Interviewer: What surface of the target does the binder cover?

Designer: A mostly helical face of a globin from Sphingomonadales, with a hydrophobic patch bordered by polar and acidic side chains. The binder, an 84-residue minibinder, lays its first and fourth helices across it. Every structure and outcome here is computed, with no affinity measurement behind it.

Interviewer: The target sequence is: MKTTENALAAILEESLYAVSANDEDITPRFFERFFALHPGQRANFFHPNITCGAMVNEILQSLLGLATQESWVPTSIQSLVIAHRSYGDIPLALYDEALDLLVETLALAAGERWTTQYDAAWRTQCAELKIMIARAH

The starting binder is: PRNSFEYFIRFLRLRRRIRRRGGSRDVFRRLVRALRSALRNGDYDEFFASAERIVDRSSFDDDDDDDFYRALFRAFVAFFYFPP

Backbone model:
């Protein structure tokens, strides 16, 4: 029986509200930084303005869903890994780097509103997702 | 270039309001209809305005809503990135 509010999920949501307070779309910032680090990956995104936003939103929803133990998340991650196999062999390290970069992008967008508590919560949740991706990889 | 993160946040706020009140199949069906209307009109702000009215005026029966919110969110994302 669950008798308590999920504190991790609440912290993740509050951090996202802090990010949104600057009225900035994080998707272009994330992919600009991702492609600067991995220019060869541009070839895997034929329609980046369309697919990139969907990908970022799906990953964020998956991280929040993991925090609330939502049942759809494992299947969704398996599907994500399978779909990305169609772009060739994407190394596991690249998934890990993308998740770290996403958290860094959130922190930069939030600026002074970003706290060590937010950072720890996101690192915890991303570690769980990295394990799940590794199992599906 | 639309601000996809802003709409993601607005969707989170909507989900939080519905969860505080419990789930409802009737609320879900009405939200799907509101989304389809917004799709035809190309107006995301219309969706959120309608959704807030639906939530404010509805009775809730505390159904499990994980699959409901996932389906609604995926439909919204599909419309946002692949408009008709």
């Amino acid at each position: 029986m669950k008798t308590t509010e999920n504190a991790l999920a609440a912290i993740l949501e509050e951090s996202l509200y802090a990010v949104s307070a600057n009225d900035e779309d994080i998707t272009p910032r994330f992919f600009e930084r991702f492609f600067a680090l991995h220019p060869g990956q541009r070839a895997n995104f034929f329609h980046p303005n369309i697919t990139c936003g969907a990908m970022v939103n799906e990953i964020l929803q998956s991280l929040l869903g993991l925090a609330t133990q939502e049942s759809w998340v494992p299947t969704s991650i398996q599907s994500l890994v399978i779909a990305h196999r169609s772009y060739g062999d994407i190394p596991l390290a690249l998934y890990d780097e993308a998740l770290d970069l996403l958290v860094e992008t959130l922190a930069l967008a939030a600026g002074e509103r970003w706290t060590t508590q937010y950072d720890a919560a996101w690192r915890t949740q991303c570690a769980e997702l990295k394990i799940m991706i590794a199992r599906a990889h | 270039p639309r601000n996809s993160f802003e709409y993601f946040i607005r969707f989170l706020r909507l989900r939080r309001r519905i969860r505080r009140r419990g789930g409802s199949r009737d609320v879900f069906r009405r939200l799907v209809r509101a989304l389809r209307s917004a799709l035809r009109n190309g107006d995301y702000d219309e969706f959120f305005a309608s959704a807030e009215r639906i939530v404010d005026r509805s009775s809730f029966d505390d159904d499990d809503d994980d699959d409901f919110y996932r389906a609604l969110f995926r439909a919204f994302v599909a419309f946002f990135y692949f408009p008709p």

Each candidate alters the best design so far, the parent. We begin with I9->L/R15->Y. Binder I9 rests on target L16, Y17 and S20, and R15 forms a salt bridge with target E70. Is this a better binder than the parent?

Designer: No, it is predicted to be poorer, with no reliable placement on the target. The altered shape at position 9 or the lost charge at 15 could be responsible.

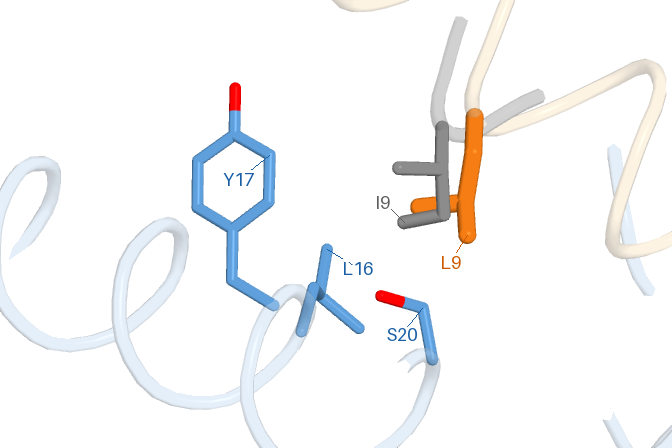
Close-up of I9->L, with the old side chain gray, the new one orange, and target L16, Y17 and S20 blue. Dashes in these pictures mark polar contacts in a single prediction; the description keeps to bonds found in a majority of the models.

Interviewer: Binder F5 sits among target L16, V19, S20, I26 and L60. Does F5->Y reduce the hold?

Designer: Yes, the predicted hold drops sharply, and no convincing complex emerges. Tyrosine adds only a hydroxyl, so this largely hydrophobic pocket probably lacks room or a partner for it.

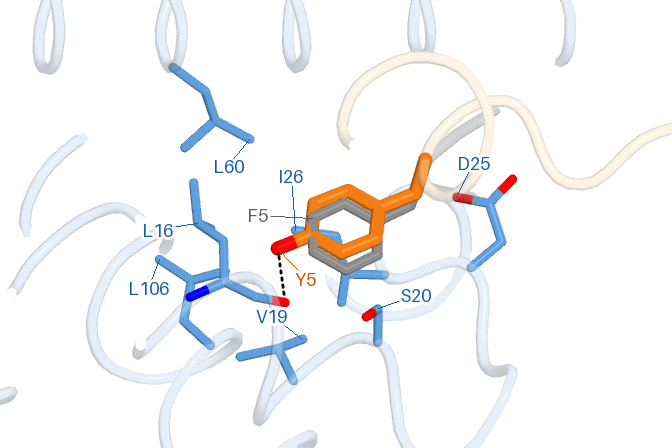
F5->Y beside target L16, V19, S20, I26 and L60.

Interviewer: Binder S4 hydrogen-bonds to target T27 and, through its backbone, to D25. What is the net effect of S4->Y?

Designer: Essentially none is predicted, so the parent stays. Tyrosine lies against target G53 and makes a backbone hydrogen bond to N57, while binder R15 and R70 lose their salt bridges. Gains and losses may cancel.

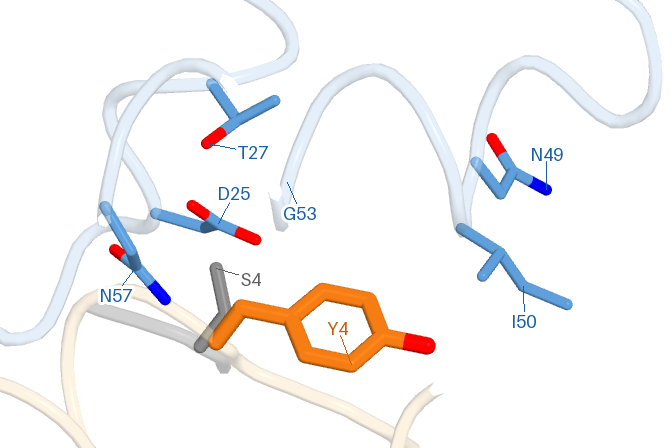
S4->Y with target D25, T27, G53 and N57.

Interviewer: S4->G/E6->Q removes that same serine, along with binder E6, which sits near the like-charged target D23. Is this candidate better?

Designer: Yes, it is predicted to bind better and becomes the parent. G4 only grazes target D25 and N57, Q6 hydrogen-bonds to the backbone of target S20, and binder F82 gains contact with target A54. Relief of charge repulsion is plausible, though neither swap is tested alone.

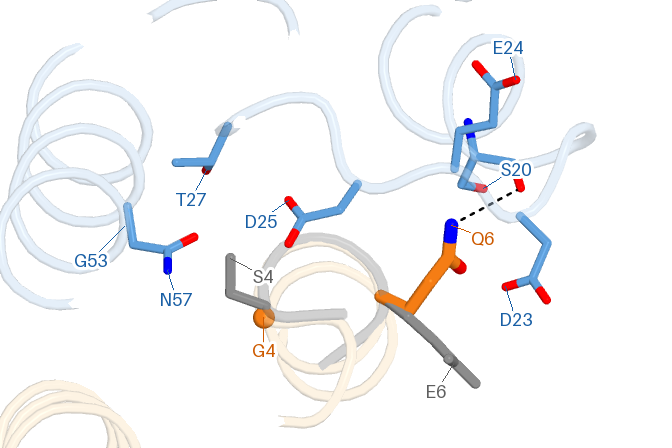
S4->G/E6->Q near target S20, D23, D25 and N57.

Interviewer: In F5->K/R13->N, binder F5 gives up its pocket and R13 its contact with target Y17. Does the hold weaken?

Designer: Yes, greatly, in the prediction, and the binder finds no dependable position. Burying lysine's charge among hydrophobic residues is probably costly, but the second swap may contribute.

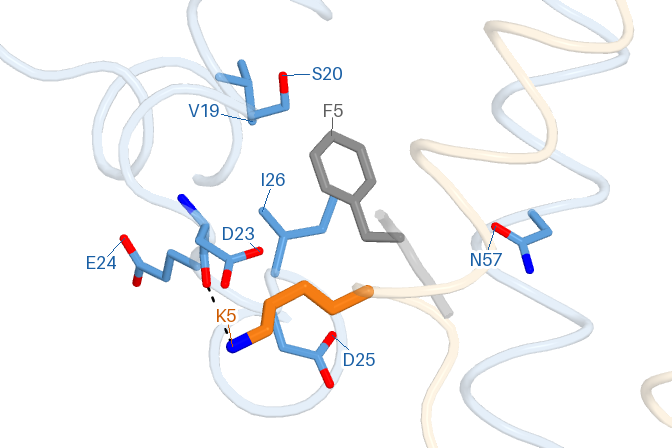
F5->K with target V19, S20, D25 and I26.

Interviewer: Binder Y81 covers target I50, G53 and A54 and hydrogen-bonds to N57. What does Y81->Q do overall?

Designer: It brings a large predicted loss. Glutamine just brushes target I50, and binder R19 and R70 lose salt bridges, although R16 gains one with target E14. A flexible amide seems a poor substitute for a broad ring against small glycine and alanine residues.

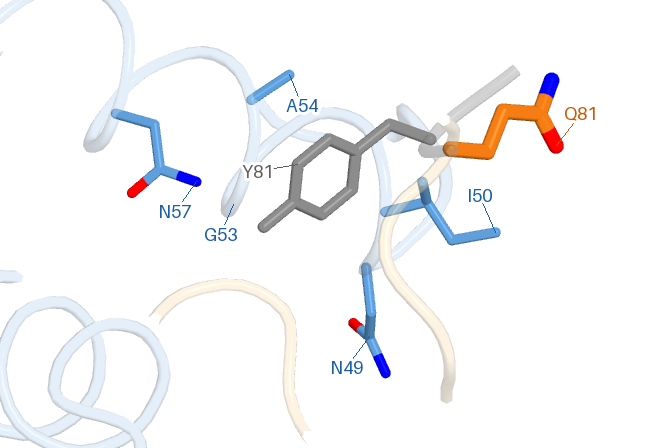
Y81->Q beside target I50, G53, A54 and N57.

Interviewer: F8->Y/Y81->F changes that tyrosine and binder F8, which contacts target N57, L60 and Q61. Does it beat the parent?

Designer: No, it is predicted to be far poorer, without a trustworthy binding arrangement. One ring gains a hydroxyl beside hydrophobic target L60 and the other loses one, and either change could matter.

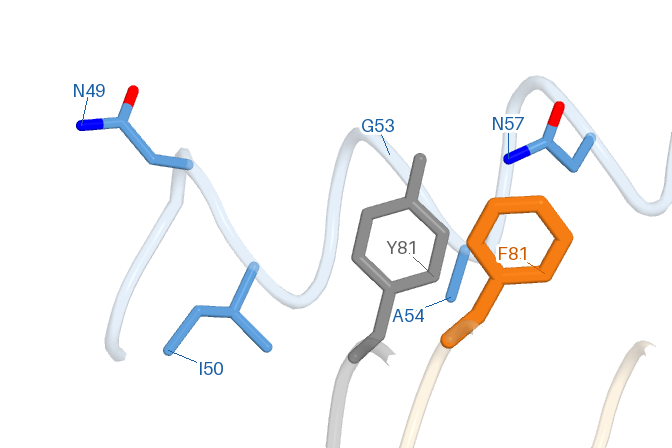
Y81->F laid onto the parent's pose, with target I50, G53, A54 and N57.

Interviewer: Binder R19 pairs with target E70, and V77 touches target A54. Does R19->Y/V77->P loosen the hold?

Designer: Yes, the modelled hold is much weaker. Y19 finds no lasting partner, P77 skims target N57 and Q61, and binder R70 loses its bridge to target E58. Proline lacks the backbone NH that helical hydrogen bonding needs, so distortion may compound the lost charge.

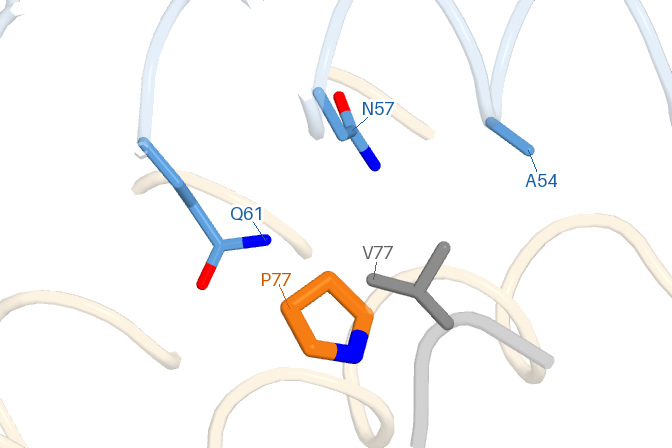
V77->P near target A54, N57 and Q61.

Interviewer: Back to binder Y81, over target I50, G53 and A54. What is the net effect of Y81->L?

Designer: A large computed loss, with no credible docked structure. Hydrophobicity alone apparently isn't enough, as branched leucine offers neither tyrosine's flat face nor its hydroxyl.

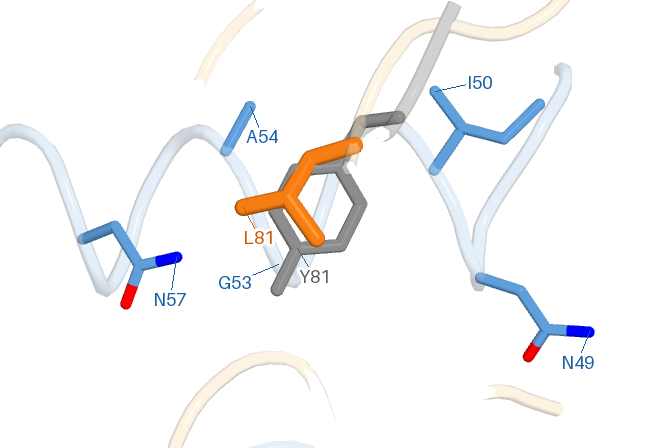
Y81->L with target I50, G53, A54 and N57.

Interviewer: R19->P/F73->L replaces the binder arginine paired with target E70 and the ring resting on target Q61. Is that a better binder?

Designer: No, it is expected to be poorer. L73 still meets target Q61, but P19 makes no stable contact. Binder R20 takes over the bridge to E70, so helix strain or the smaller side chain at 73 may matter more than charge.

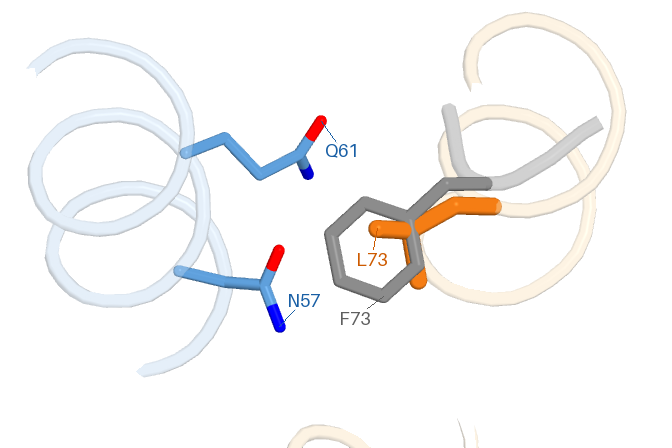
F73->L beside target N57 and Q61.

Interviewer: Binder G4 lightly touches target D25 and N57, next to F5 in its pocket. Does G4->T/F5->M reduce the hold?

Designer: Yes, the predicted reduction is large. T4 hydrogen-bonds to target D25, and M5 keeps target L16, V19, S20 and I26 but misses L60. Binder R70 also loses its bond to target Q61. Methionine may fill the pocket less well, though threonine could share the blame.

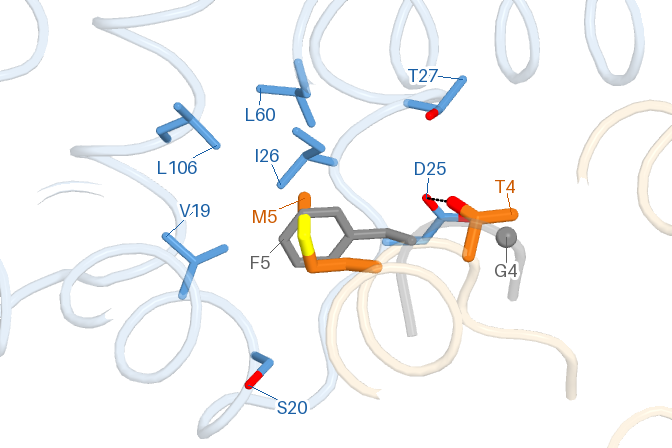
G4->T/F5->M with target V19, S20, D25, I26 and L60.

Interviewer: And the net effect of Y81->E, replacing the binder ring that covers target I50, G53 and A54?

Designer: A large predicted loss. Glutamate hardly reaches target I50 and A54, and binder R70 loses its hydrogen bond to target Q61. As with glutamine and leucine, the missing ring is a likely cause, and this uncharged patch offers little to a carboxylate.

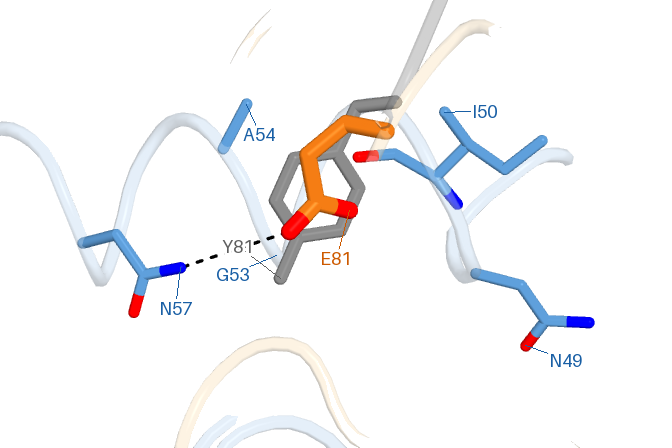
Y81->E near target I50, G53, A54 and N57.

Interviewer: Binder L12 leans on target L64. Is the L12->V candidate better than the parent?

Designer: Yes, it is predicted to be better, and it is carried forward. V12 keeps target L64 and adds E13. Binder Q6 gains a hydrogen bond to the backbone of target E24, and R16 reaches target A10, although F5 leaves target S20. The shorter side chain may let the first helix settle more comfortably.

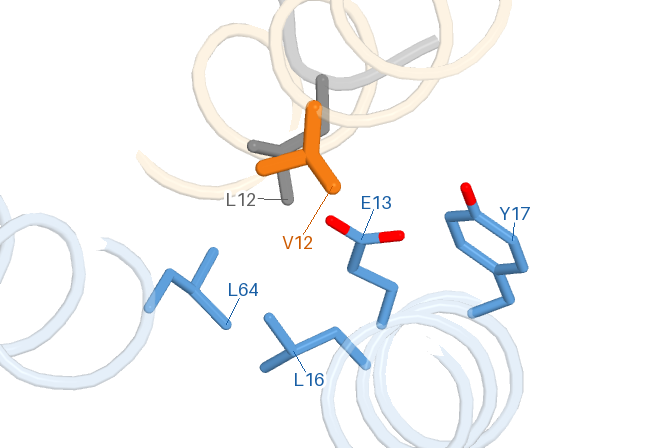
L12->V with target E13, L16, Y17 and L64.

Interviewer: Binder Y81 still covers target I50, G53 and A54, while F82 contacts I50, T51 and A54. Does Y81->F/F82->Y weaken the hold?

Designer: Yes, by a wide predicted margin. F81 keeps those contacts and adds target N57, but Y82 retains only I50, and binder R16 loses target A10 and E14. Moving the hydroxyl to the neighboring ring may unseat this end, but the swaps can't be separated.

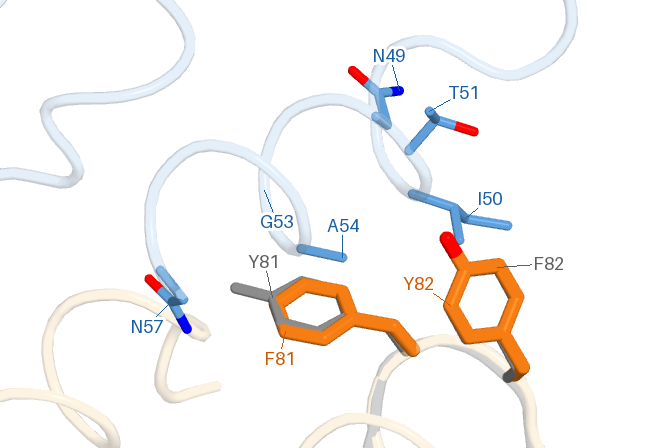
Y81->F/F82->Y beside target I50, T51, G53, A54 and N57.

Interviewer: D67->E/F82->Y combines that F82 swap with one at binder D67, which just grazes target S71 and W72. What is the net result?

Designer: A predicted loss. E67 stays equally marginal, Y82 again gives up target T51 and A54, and binder R16 loses its bridge to target E14. The repeated retreat suggests tyrosine fits poorly at 82, though it never appears alone.

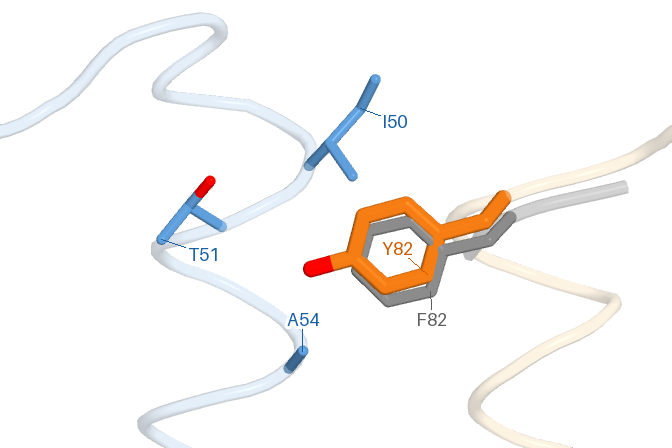
F82->Y with target I50, T51 and A54.

Interviewer: Binder N3 touches target D25, and D66 lies against the like-charged target E70. Is N3->R/D66->Q a better binder?

Designer: No, it is predicted to be much poorer. Q66 still touches target E70, R3 has no consistent partner, and binder Q6 loses target S20 and E24. Both swaps look sensible for an acidic surface, so disturbance at the start of the first helix may outweigh any electrostatic benefit.

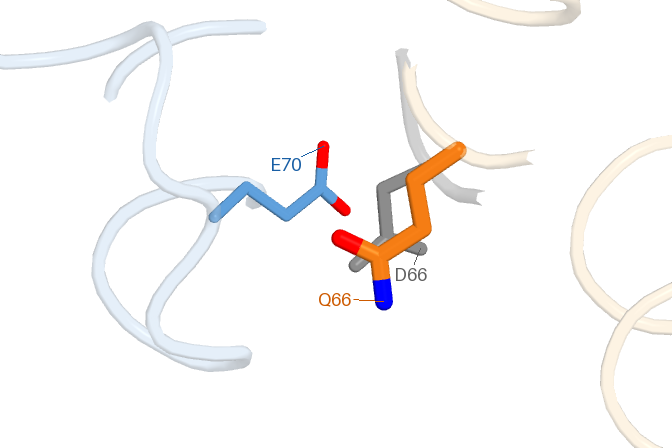
D66->Q next to target E70.

Interviewer: Binder R70 forms a salt bridge with target E58, hydrogen-bonds to Q61 and S76, and rests on W72. Binder V55 has no regular target contact. Does V55->A/R70->H reduce the hold?

Designer: Yes, the computed hold falls steeply. H70 keeps only target W72, and A55 remains out of contact. Histidine is shorter and mostly neutral, so it probably can't sustain arginine's polar network.

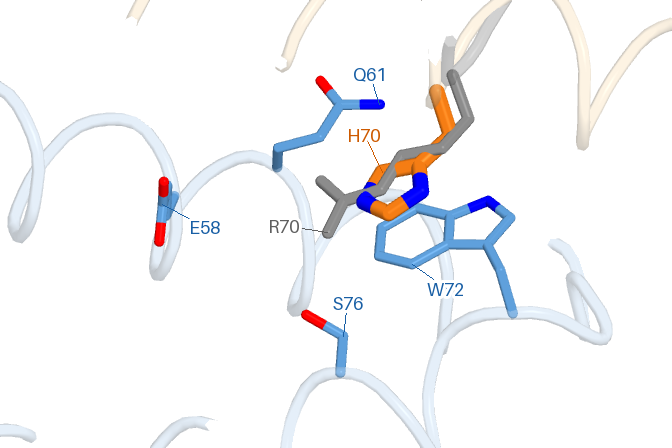
R70->H with target E58, Q61, W72 and S76.

Interviewer: What is the net effect of R70->H alone, at that same site among target E58, Q61, S76 and W72?

Designer: A clear predicted loss, though smaller than for the pair. Again only the W72 contact survives, supporting the value of arginine's polar bonds. The difference suggests V55->A adds harm, perhaps by loosening the binder's own fold.

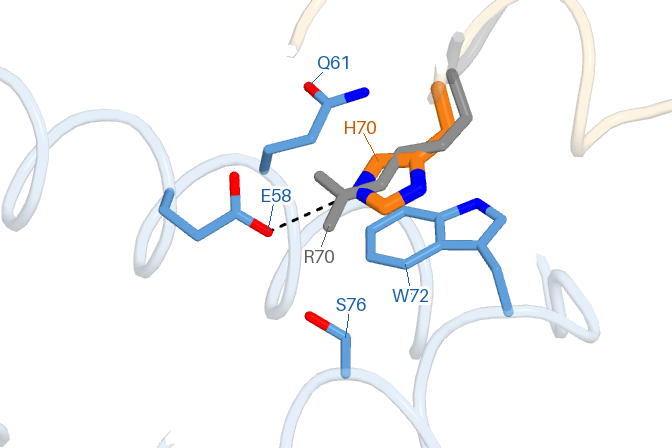
R70->H as a single swap, with target E58, Q61, W72 and S76.

Interviewer: Binder P84, at the end of the chain, makes no persistent target contact. Is P84->Q better than the parent?

Designer: No, they are predicted to be on par, and the parent stays. Glutamine doesn't engage the target either, which probably explains the indifference.

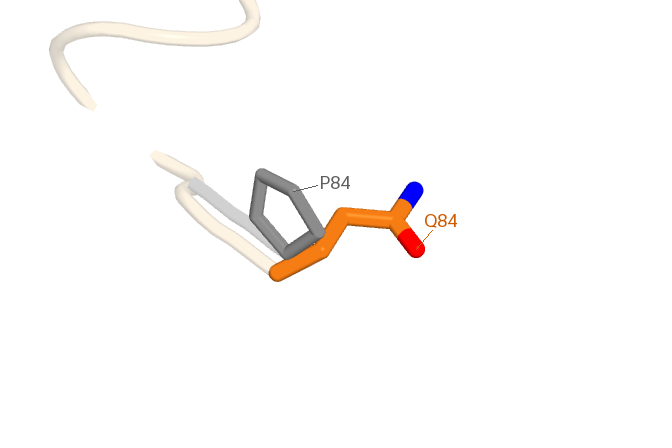
P84->Q, with no target residue close enough to be drawn.

Interviewer: Which design is best overall?

Designer: The one carrying S4->G/E6->Q/L12->V. It is predicted to bind far better than the start, with a confidently modelled interface.

Its sequence is: PRNGFQYFIRFVRLRRRIRRRGGSRDVFRRLVRALRSALRNGDYDEFFASAERIVDRSSFDDDDDDDFYRALFRAFVAFFYFPP

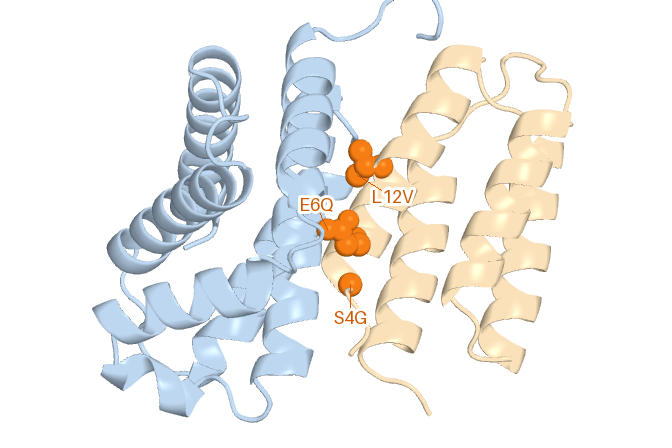
The whole final complex, with the target pale blue, the binder pale orange, and side chains that differ from the start as orange spheres.

Interviewer: So what does this target want from a binder?

Designer: The predictions favor aromatic anchors at both ends of the interface. Binder F5 fills the pocket of target L16, V19, I26, L60 and L106, with F8 and I9 packing alongside. Binder Y81 and F82 cover the patch around target I50, G53 and A54. Between them, compact valine is preferred to leucine at binder position 12, against target L64.

Around the rim, they favor arginine at binder position 70, reaching target E58, Q61 and S76. Binder R16 and R19 also pair with target glutamates, though their value isn't isolated. Neutral Q6 near target D23 is favored together with G4.

They argue against tyrosine at binder position 5, nonaromatic residues at 81 and histidine at 70. Less certainly, because other swaps came along, they discourage lysine or methionine at 5, tyrosine at 82 and proline within the contacting helices. Adding positive charge is no guarantee either: even on this acidic surface, the predictions favor keeping the anchors seated and the charges within reach of a partner.